# Fitting an antibody Fv to a Streptomyces barrel-like protein

This site posed a mixed chemical problem: glycine-rich strands and exposed hydrophobic side chains lay among acidic loops and scattered basic residues. A binder had to cover the nonpolar surface while accommodating the charges around it. The target was an allene oxide cyclase barrel-like domain-containing protein from Streptomyces. All structures and binding outcomes here were computed, and none came from an assay.

Target sequence: MLRYLSVGKGFQLFAQEDGKTTLGDHFVFHDDLQDADGTVVGRDAGVCTLASDRSYQLNVTMELPGGCVTAQGFVENELGLLAVTGGTEIYRQVRGDVRIGKSGEEGLDVTLRITGVLAP

Starting Fv: VH: QVQLLQSGAELVRPGSSVKISCKASGYTFTSRFMHWVKQRPGQGLEWIGQIDPEDGDTHYNGNFRDKATLTADKSSSTAYMHLSSLTSEDSAVYFCARANSHFFALYYWGQGTLVTVSA VL: DIQMTQSPASLSVSVGETVTITCRASENVFLGLIWYQQKQGKSPQLLVYAYENRRDGVPSRFSGSGSGTQYSLKINSLQSEDFGSYYCQHSASYPSTFGAGTKLEIK

Predicted starting complex, target first:
Amino acid sequence: MLRYLSVGKGFQLFAQEDGKTTLGDHFVFHDDLQDADGTVVGRDAGVCTLASDRSYQLNVTMELPGGCVTAQGFVENELGLLAVTGGTEIYRQVRGDVRIGKSGEEGLDVTLRITGVLAP
Amino acid sequence: QVQLLQSGAELVRPGSSVKISCKASGYTFTSRFMHWVKQRPGQGLEWIGQIDPEDGDTHYNGNFRDKATLTADKSSSTAYMHLSSLTSEDSAVYFCARANSHFFALYYWGQGTLVTVSA
Amino acid sequence: DIQMTQSPASLSVSVGETVTITCRASENVFLGLIWYQQKQGKSPQLLVYAYENRRDGVPSRFSGSGSGTQYSLKINSLQSEDFGSYYCQHSASYPSTFGAGTKLEIK
């Protein structure tokens, strides 16, 4: 189980000009991932494609010590459970999920519940 | 416990410059963006720009790109805003404010620094 | 730039009344919509972020709502401490911008 505090570093919404629908709008983001000591140990980037006023499909790549992990899922209201879709390097055989939850008002808790991490 | 303590009020002459400080405590200074906001007397809020204290990266409101310069000192946990070529239009209260993690809402605000530009 | 049109500019109401302040964005700002309260002589205070999420410690009489380009802050059963100015802000793109503000006066 790997736990990080996700801290936003960039966010941009791309939406249709006339506002007739949110379906198909998207926003892009990138974050730092901090350990329990507040040290930046990784980063992530991704895209959210809006499905409704309150929901979106999330695709993210997490750059971690030793390699990358990719995940995706359907998210409502800031909280989500993402399926791990792949990895690189020591993570190339990983299986599991990523839980995103609130960490008070200071950030998002990102918890990777994964198996198959290889020795470096 | 998060605190942003700004430097004191400034009375300055037109054409001069001023540097406002914002000392952060109660959190890891480099972990969040610092924003700066202008409020002219009796008027609303105007976003000046932001800085990432970790690497010094900045984004400015275009109206302030030639007016404000944002810097940060990691060793003292202090953000700075330098305002140049001051005119009466620059007379305002200036706030530093720390963003949250992902929606960039300004959770914590300094007390404000009054800058008065007069002859 | 995204423009935030906030209304009304001012409002005089009595304690116990319910008010709604609106903010219209020139483009969709979805999760980037934020509300602040500023009492005279004080720094702004965050009330609501991501259009509907109250900051911890903000009374439940404050509620945010909206979608796309249209957003509202509702204050149920006004208290005497609720007077002041209210601002919306977007953080959906650079530059971030604020609405012009709503001055809430209690009579």
């Amino acid at each position: 189980m790997l736990r990080y505090l996700s801290v936003g570093k960039g966010f941009q919404l791309f939406a249709q000009e006339d506002g007739k629908t949110t379906l198909g709008d998207h926003f892009v983001f990138h974050d730092d991932l901090q350990d329990a000591d507040g040290t930046v140990v990784g980063r992530d980037a991704g895209v959210c494609t809006l499905a409704s006023d309150r929901s979106y499909q999330l695709n993210v790549t997490m750059e971690l010590p030793g390699g990358c992990v990719t995940a995706q899922g359907f998210v409502e209201n800031e909280l989500g459970l993402l399926a791990v879709t792949g990895g690189t390097e020591i993570y190339r055989q990983v299986r599991g999920d990523v839980r995103i939850g609130k960490s008070g008002e200071e950030g998002l808790d990102v918890t990777l519940r994964i198996t198959g991490v290889l020795a470096p | 416990q998060v605190q942003l303590l700004q430097s004191g009020a400034e009375l300055v002459r037109p054409g001069s410059s001023v540097k406002i400080s914002c000392k952060a405590s109660g959190y890891t200074f480099t972990s969040r963006f610092m924003h700066w906001v202008k409020q002219r007397p009796g008027q609303g809020l105007e976003w000046i720009g932001q800085i990432d204290p970790e690497d010094g990266d900045t984004h400015y409101n275009g109206n302030f790109r030639d007016k404000a310069t944002l810097t940060a000192d990691k060793s003292s946990s202090t953000a700075y805003m330098h305002l140049s070529s001051l005119t009466s239009e620059d007379s305002a209260v200036y706030f530093c404010a720390r963003a949250n993690s992902h929606f960039f809402a300004l959770y914590y605000w300094g007390q404000g620094t009054l800058v008065t530009v007069s002859a | 730039d995204i423009q935030m049109t906030q209304s009304p500019a001012s409002l005089s109401v009595s304690v116990g009344e319910t008010v709604t302040i609106t903010c219209r964005a020139s483009e969709n700002v979805f999760l980037g919509l934020i509300w602040y309260q500023q009492k005279q002589g004080k720094s702004p205070q965050l009330l609501v972020y991501a259009y509907e999420n109250r900051r911890d410690g903000v009374p439940s009489r404050f509620s945010g709502s909206g979608s796309g380009t249209q957003y509202s802050l509702k204050i149920n059963s006004l208290q005497s401490e609720d007077f002041g100015s209210y601002y919306c802000q977007h953080s959906a793109s650079y530059p971030s911008t604020f609405g012009a503000g709503t001055k809430l006066e209690i009579k």

H: and L: mark the binder's heavy and light chains, and unprefixed residues belong to the target. Numbering is sequential along each chain. Each round edited the incumbent, the best design so far, and only improvements were carried forward.

## Round 1: H:Phe104 to Ser

For H:Phe104 to Ser, the model expected that binding would probably fall, and the incumbent stayed. The CDR-H3 ring had lain across Gly8, Lys9, Gly10 and Phe11. Glycines leave backbone exposed to a flat ring, and serine was presumably too small to cover it, though the variant could not be placed reliably.

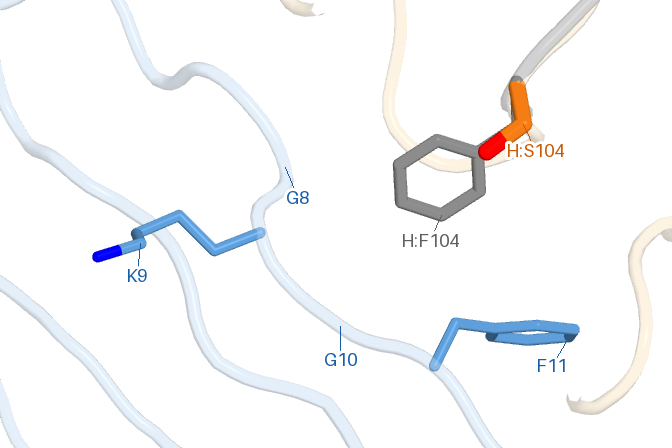
H:Phe104 to Ser beside Gly8 through Phe11, with the old side chain gray, the new one orange and target residues blue. Only one of the repeated predictions is pictured each time, with dashes for its possible hydrogen bonds; the text goes by what most predictions agree on, which may be fewer bonds.

## Round 2: H:Arg32 to Tyr and H:Asn100 to Thr

As a result of H:Arg32 to Tyr and H:Asn100 to Thr, predicted affinity was gained, and both edits were kept. Tyrosine preserved arginine's contacts with Val7 and the Glu106 backbone, and replaced its Glu106 salt bridge with packing and a hydrogen bond. Threonine rested against Glu105, which asparagine had only grazed. Closer packing on this acidic loop may have outweighed the lost charge pairs, including that of L:Arg55 with Glu105.

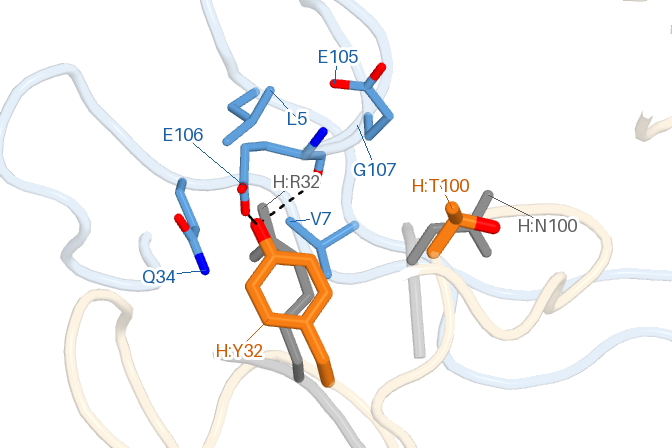
H:Arg32 to Tyr and H:Asn100 to Thr, with Val7, Glu105 and Glu106.

## Round 3: H:Thr30 to Trp and L:Asp56 to Tyr

My read on H:Thr30 to Trp with L:Asp56 to Tyr was a large loss in predicted affinity. The threonine's backbone had hydrogen-bonded to Lys9, while the aspartate sat near the like-charged Glu105. Any relief of that repulsion was apparently outweighed, but no dependable structure showed how.

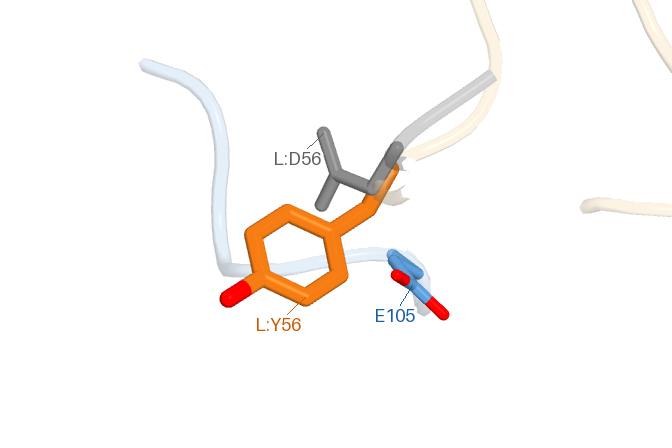
L:Asp56 to Tyr, with Glu105.

## Round 4: H:Ser31 to Glu and H:Phe103 to Leu

For H:Ser31 to Glu with H:Phe103 to Leu, the model expected binding to fall sharply. Serine had hydrogen-bonded to Gln34, and phenylalanine had touched Phe11, Phe27 and Glu78. The new arrangement was uncertain, so either an added charge or a lost ring could have been responsible.

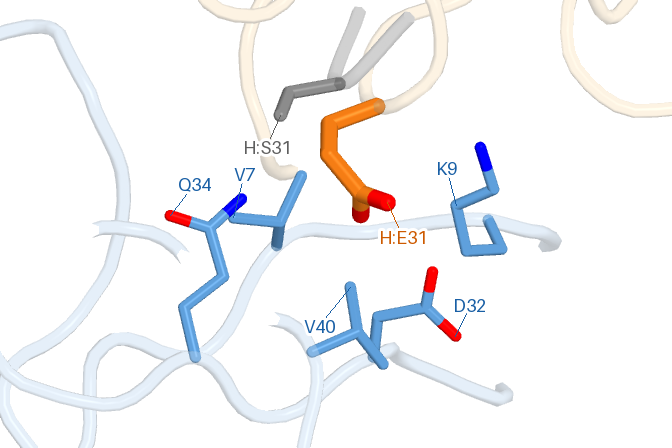
H:Ser31 to Glu, with Lys9, Asp32 and Gln34.

## Round 5: H:Ser101 to Asn and L:Asn53 to Tyr

With H:Ser101 to Asn and L:Asn53 to Tyr, much predicted affinity was lost. H:Ser101 had sat against Val7, and L:Asn53 had just brushed Lys102. Both replacements were larger, making crowding plausible, but the model settled on no clear complex.

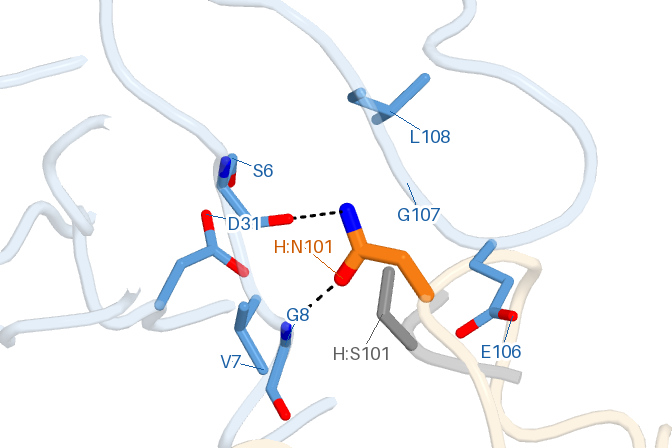
H:Ser101 to Asn, with Val7, Gly8 and Glu106.

## Round 6: H:Ser31 to Gln and L:Leu31 to Val

I read H:Ser31 to Gln with L:Leu31 to Val as a loss in predicted affinity. The leucine had made only glancing contact with Tyr56. Glutamine can hydrogen-bond as serine did to Gln34, but its extra length may have fitted poorly. The modelled geometry was too uncertain to tell.

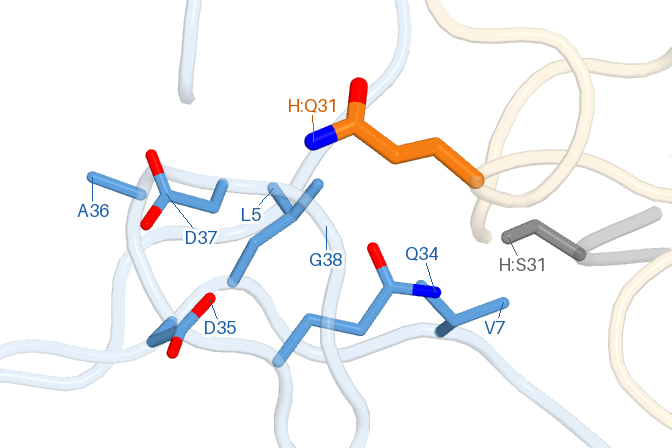
H:Ser31 to Gln, with Val7 and Gln34 through Gly38.

## Round 7: H:Ser31 to Ala and L:Phe30 to Lys

For H:Ser31 to Ala with L:Phe30 to Lys, the model expected binding to fall. Alanine lost the Gln34 hydrogen bond, although its backbone bonded to Lys9. Phenylalanine had covered Phe27, Leu50, Asp53, Arg54 and Tyr56, whereas lysine reached only Asp53, forming a salt bridge. That charge pair apparently could not repay the combined losses.

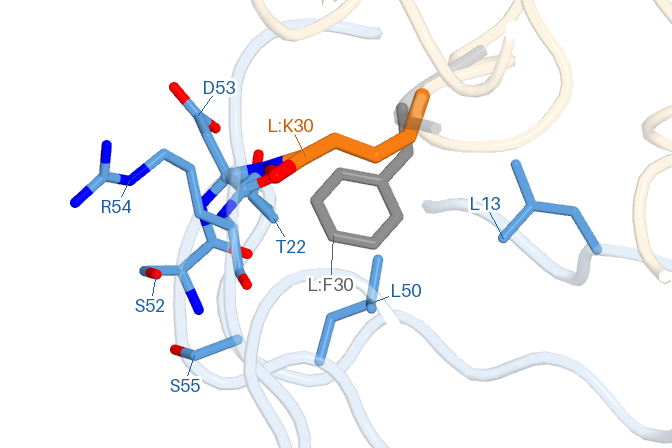
L:Phe30 to Lys, with Leu50, Asp53 and Arg54.

## Round 8: L:Ala92 to Leu

As a result of L:Ala92 to Leu, a great deal of predicted affinity was gained, and this design became the incumbent. Alanine had touched Leu13 and shared a backbone hydrogen bond with it. Leucine instead reached Phe11, probably burying more hydrophobic surface. H:His102 also shifted, trading its packing along Ser6 through Gly8 for packing and a hydrogen bond with Glu78.

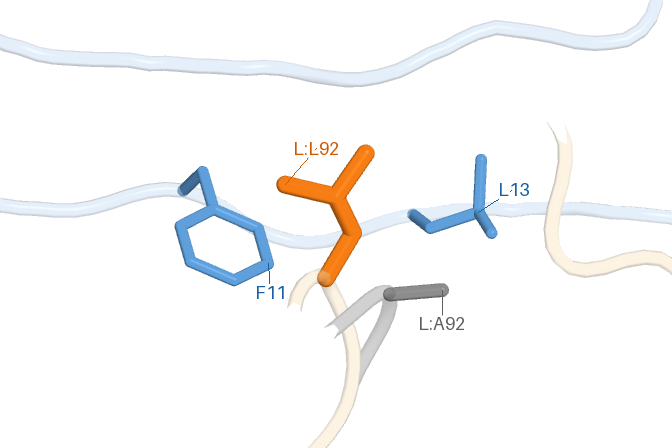
L:Ala92 to Leu, with Phe11 and Leu13.

## Round 9: H:Tyr32 to Ala and L:Leu92 to Ile

My read on H:Tyr32 to Ala with L:Leu92 to Ile was a steep predicted loss. Alanine likely could not span Val7 and Glu106 as tyrosine had, and isoleucine, branching nearer the backbone, may have met Phe11 less well. No trustworthy structure emerged to check either idea.

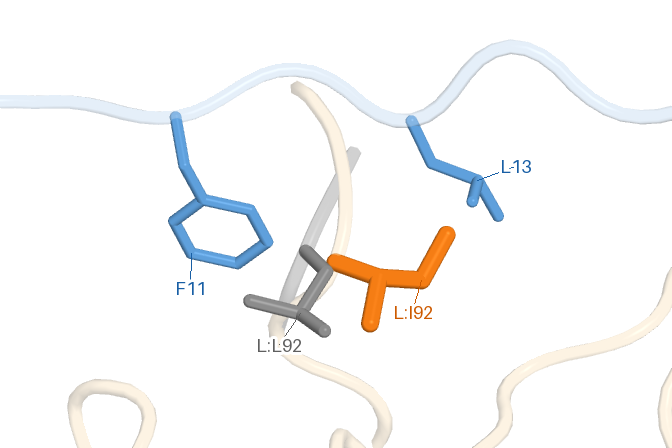
L:Leu92 to Ile, with Phe11 and Leu13.

## Round 10: H:Phe33 to Ser and H:Ser101 to Met

For H:Phe33 to Ser with H:Ser101 to Met, the model expected far weaker binding. The ring had leaned on Lys9, and its replacement found no lasting partner. Methionine still bonded to the Gly8 backbone and added packing against Leu5 and Val7, but neighbouring CDR-H3 hydrogen bonds to Glu105 and Glu78 disappeared. Uncovering Lys9, disturbing the loop or both may have been costly.

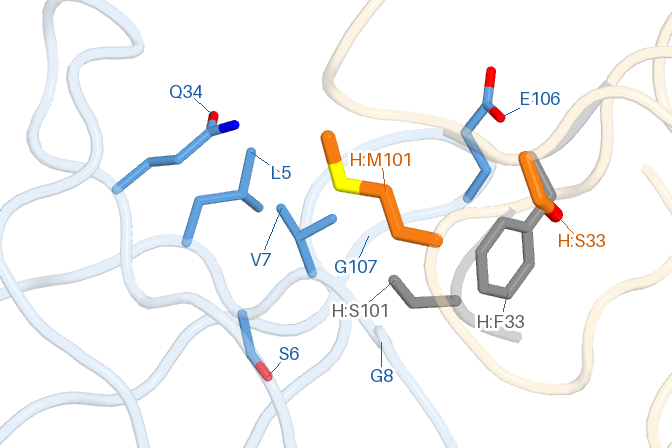
H:Ser101 to Met and H:Phe33 to Ser, with Leu5, Val7 and Gly8.

## Round 11: H:Ser31 to Trp and H:Tyr107 to His

After H:Ser31 to Trp and H:Tyr107 to His, predicted affinity dropped heavily. A bulky indole replaced the small partner of Gln34, and a smaller ring replaced the one against Glu105. The binder's position became uncertain, leaving the cause unresolved.

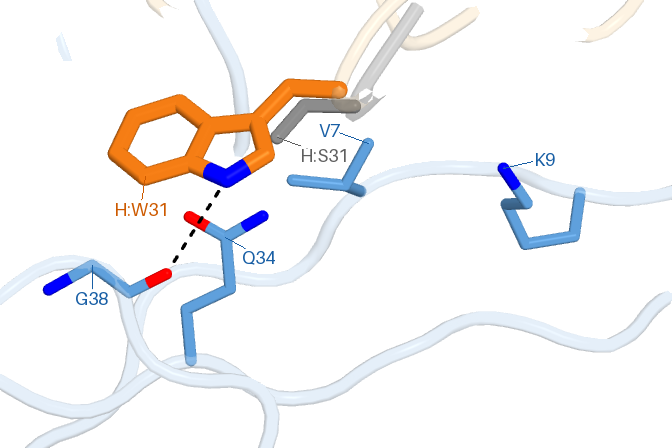
H:Ser31 to Trp, with Val7, Lys9 and Gln34.

## Round 12: H:Tyr32 to Arg and L:Leu92 to Phe

I read H:Tyr32 to Arg with L:Leu92 to Phe as a large loss in computed affinity. Arginine recovered its Glu106 salt bridge but lacked tyrosine's packing, and nearby CDR-H1 hydrogen bonds to Lys9 and Gln34 vanished. L:Phe92 still touched Phe11. This suggested a loosened CDR-H1, although the larger light-chain residue could also have contributed.

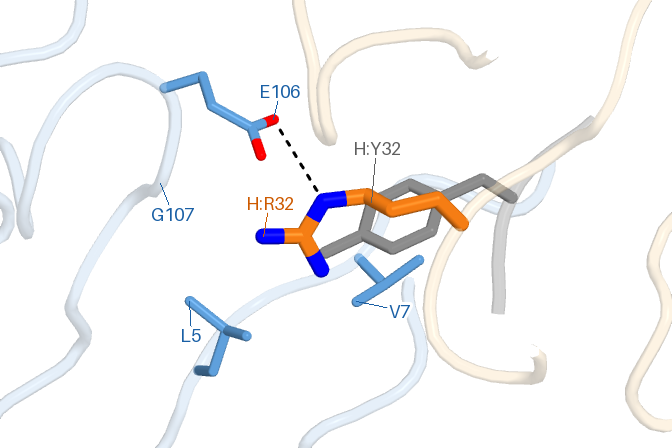
H:Tyr32 to Arg, with Val7 and Glu106.

## Round 13: H:Ser31 to Thr and L:Ser91 to Asp

For H:Ser31 to Thr with L:Ser91 to Asp, the model expected binding to fall. Threonine retained a hydroxyl yet lost the Gln34 hydrogen bond, perhaps because its methyl group changed the hydroxyl's orientation. L:Ser91 had skimmed Phe11, and aspartate brought a charge there without finding a stable target partner.

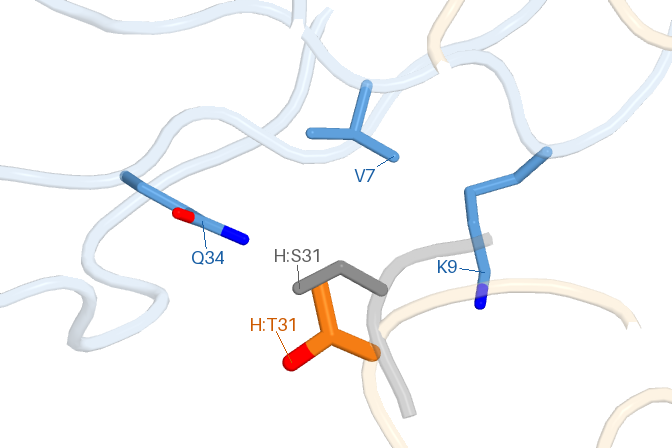
H:Ser31 to Thr, with Val7, Lys9 and Gln34.

## Round 14: H:Phe103 to Tyr and L:Phe30 to Leu

As a result of H:Phe103 to Tyr and L:Phe30 to Leu, predicted affinity was gained, and both entered the incumbent. Tyrosine stayed against Glu78 and added a hydrogen bond, as suits a hydroxyl beside a carboxylate. Leucine kept the Leu13 contact and exchanged Asp25, Leu50 and Asp53 for Thr22. The H:Arg98 salt bridge also moved from Glu106 to Glu105. Neither edit could be credited alone.

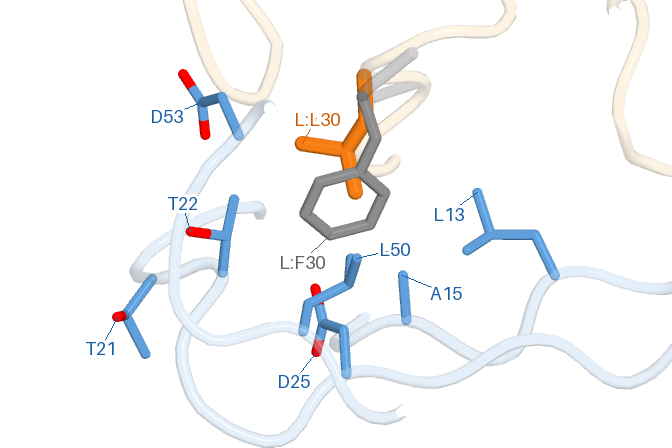
L:Phe30 to Leu, with Leu13, Thr22, Asp25 and Leu50.

## Round 15: H:Arg98 to Ser and L:Asn53 to Asp

My read on H:Arg98 to Ser with L:Asn53 to Asp was a major predicted loss. Serine gave up the Glu105 salt bridge. Aspartate replaced a hydrogen bond to Arg54 with salt bridges to Arg54 and Lys102, but lay close to Glu78. That repulsion and the missing arginine may have outweighed the new pairs, even with L:Arg55 now bridging to Glu105.

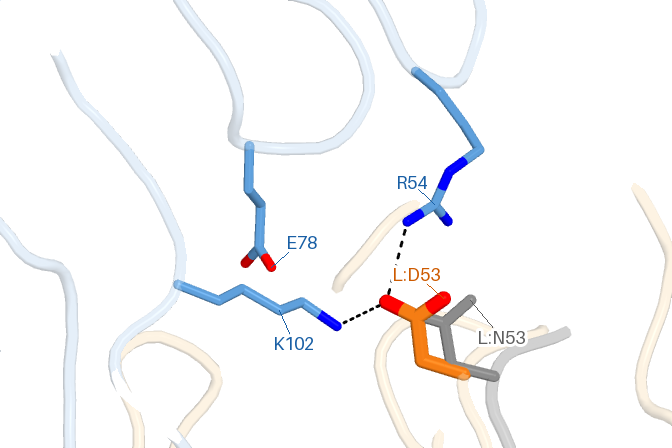
L:Asn53 to Asp, with Arg54, Glu78 and Lys102.

## The resulting design

The best design came from round 14 and carried H:Arg32 to Tyr, H:Asn100 to Thr, H:Phe103 to Tyr, L:Phe30 to Leu and L:Ala92 to Leu. It was predicted to bind far better than the start, with a confidently modelled interface.

Final Fv: VH: QVQLLQSGAELVRPGSSVKISCKASGYTFTSYFMHWVKQRPGQGLEWIGQIDPEDGDTHYNGNFRDKATLTADKSSSTAYMHLSSLTSEDSAVYFCARATSHYFALYYWGQGTLVTVSA VL: DIQMTQSPASLSVSVGETVTITCRASENVLLGLIWYQQKQGKSPQLLVYAYENRRDGVPSRFSGSGSGTQYSLKINSLQSEDFGSYYCQHSLSYPSTFGAGTKLEIK

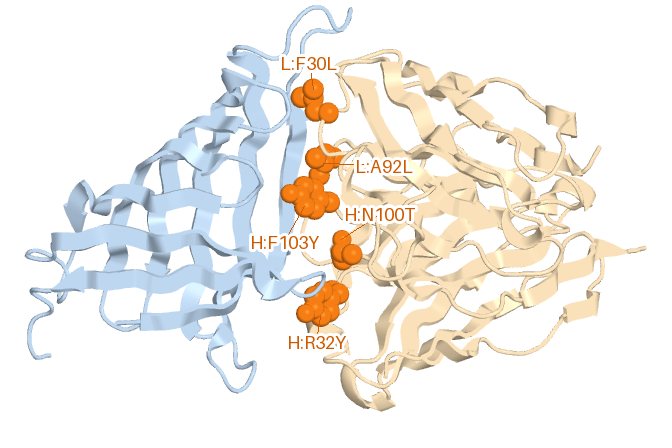
The final complex, with the target pale blue, the binder pale orange and changed side chains as orange spheres.

## What this target wanted

The predictions favored nonpolar cover over the strands. Leucine at L:92, against Phe11, was the only gain isolated to one edit. Rings at H:33, H:102 and H:104 covered much of the strand from Ser6 to Phe11, and L:Leu30 met Leu13.

At the acidic loops, they favored side chains that combined packing with hydrogen bonding: H:Tyr32 at Glu106 and H:Tyr103 at Glu78. H:Thr100 and H:Tyr107 lay against Glu105, with H:Arg98 supplying a countercharge.

They also favored small serines at H:31, facing Gln34, and H:101, beside Val7 and Gly8. Every replacement there fared worse, though always alongside a second edit. On this evidence, the changes to avoid were replacing those serines, cutting the heavy-chain rings down to small residues, and giving up broad packing for a salt bridge.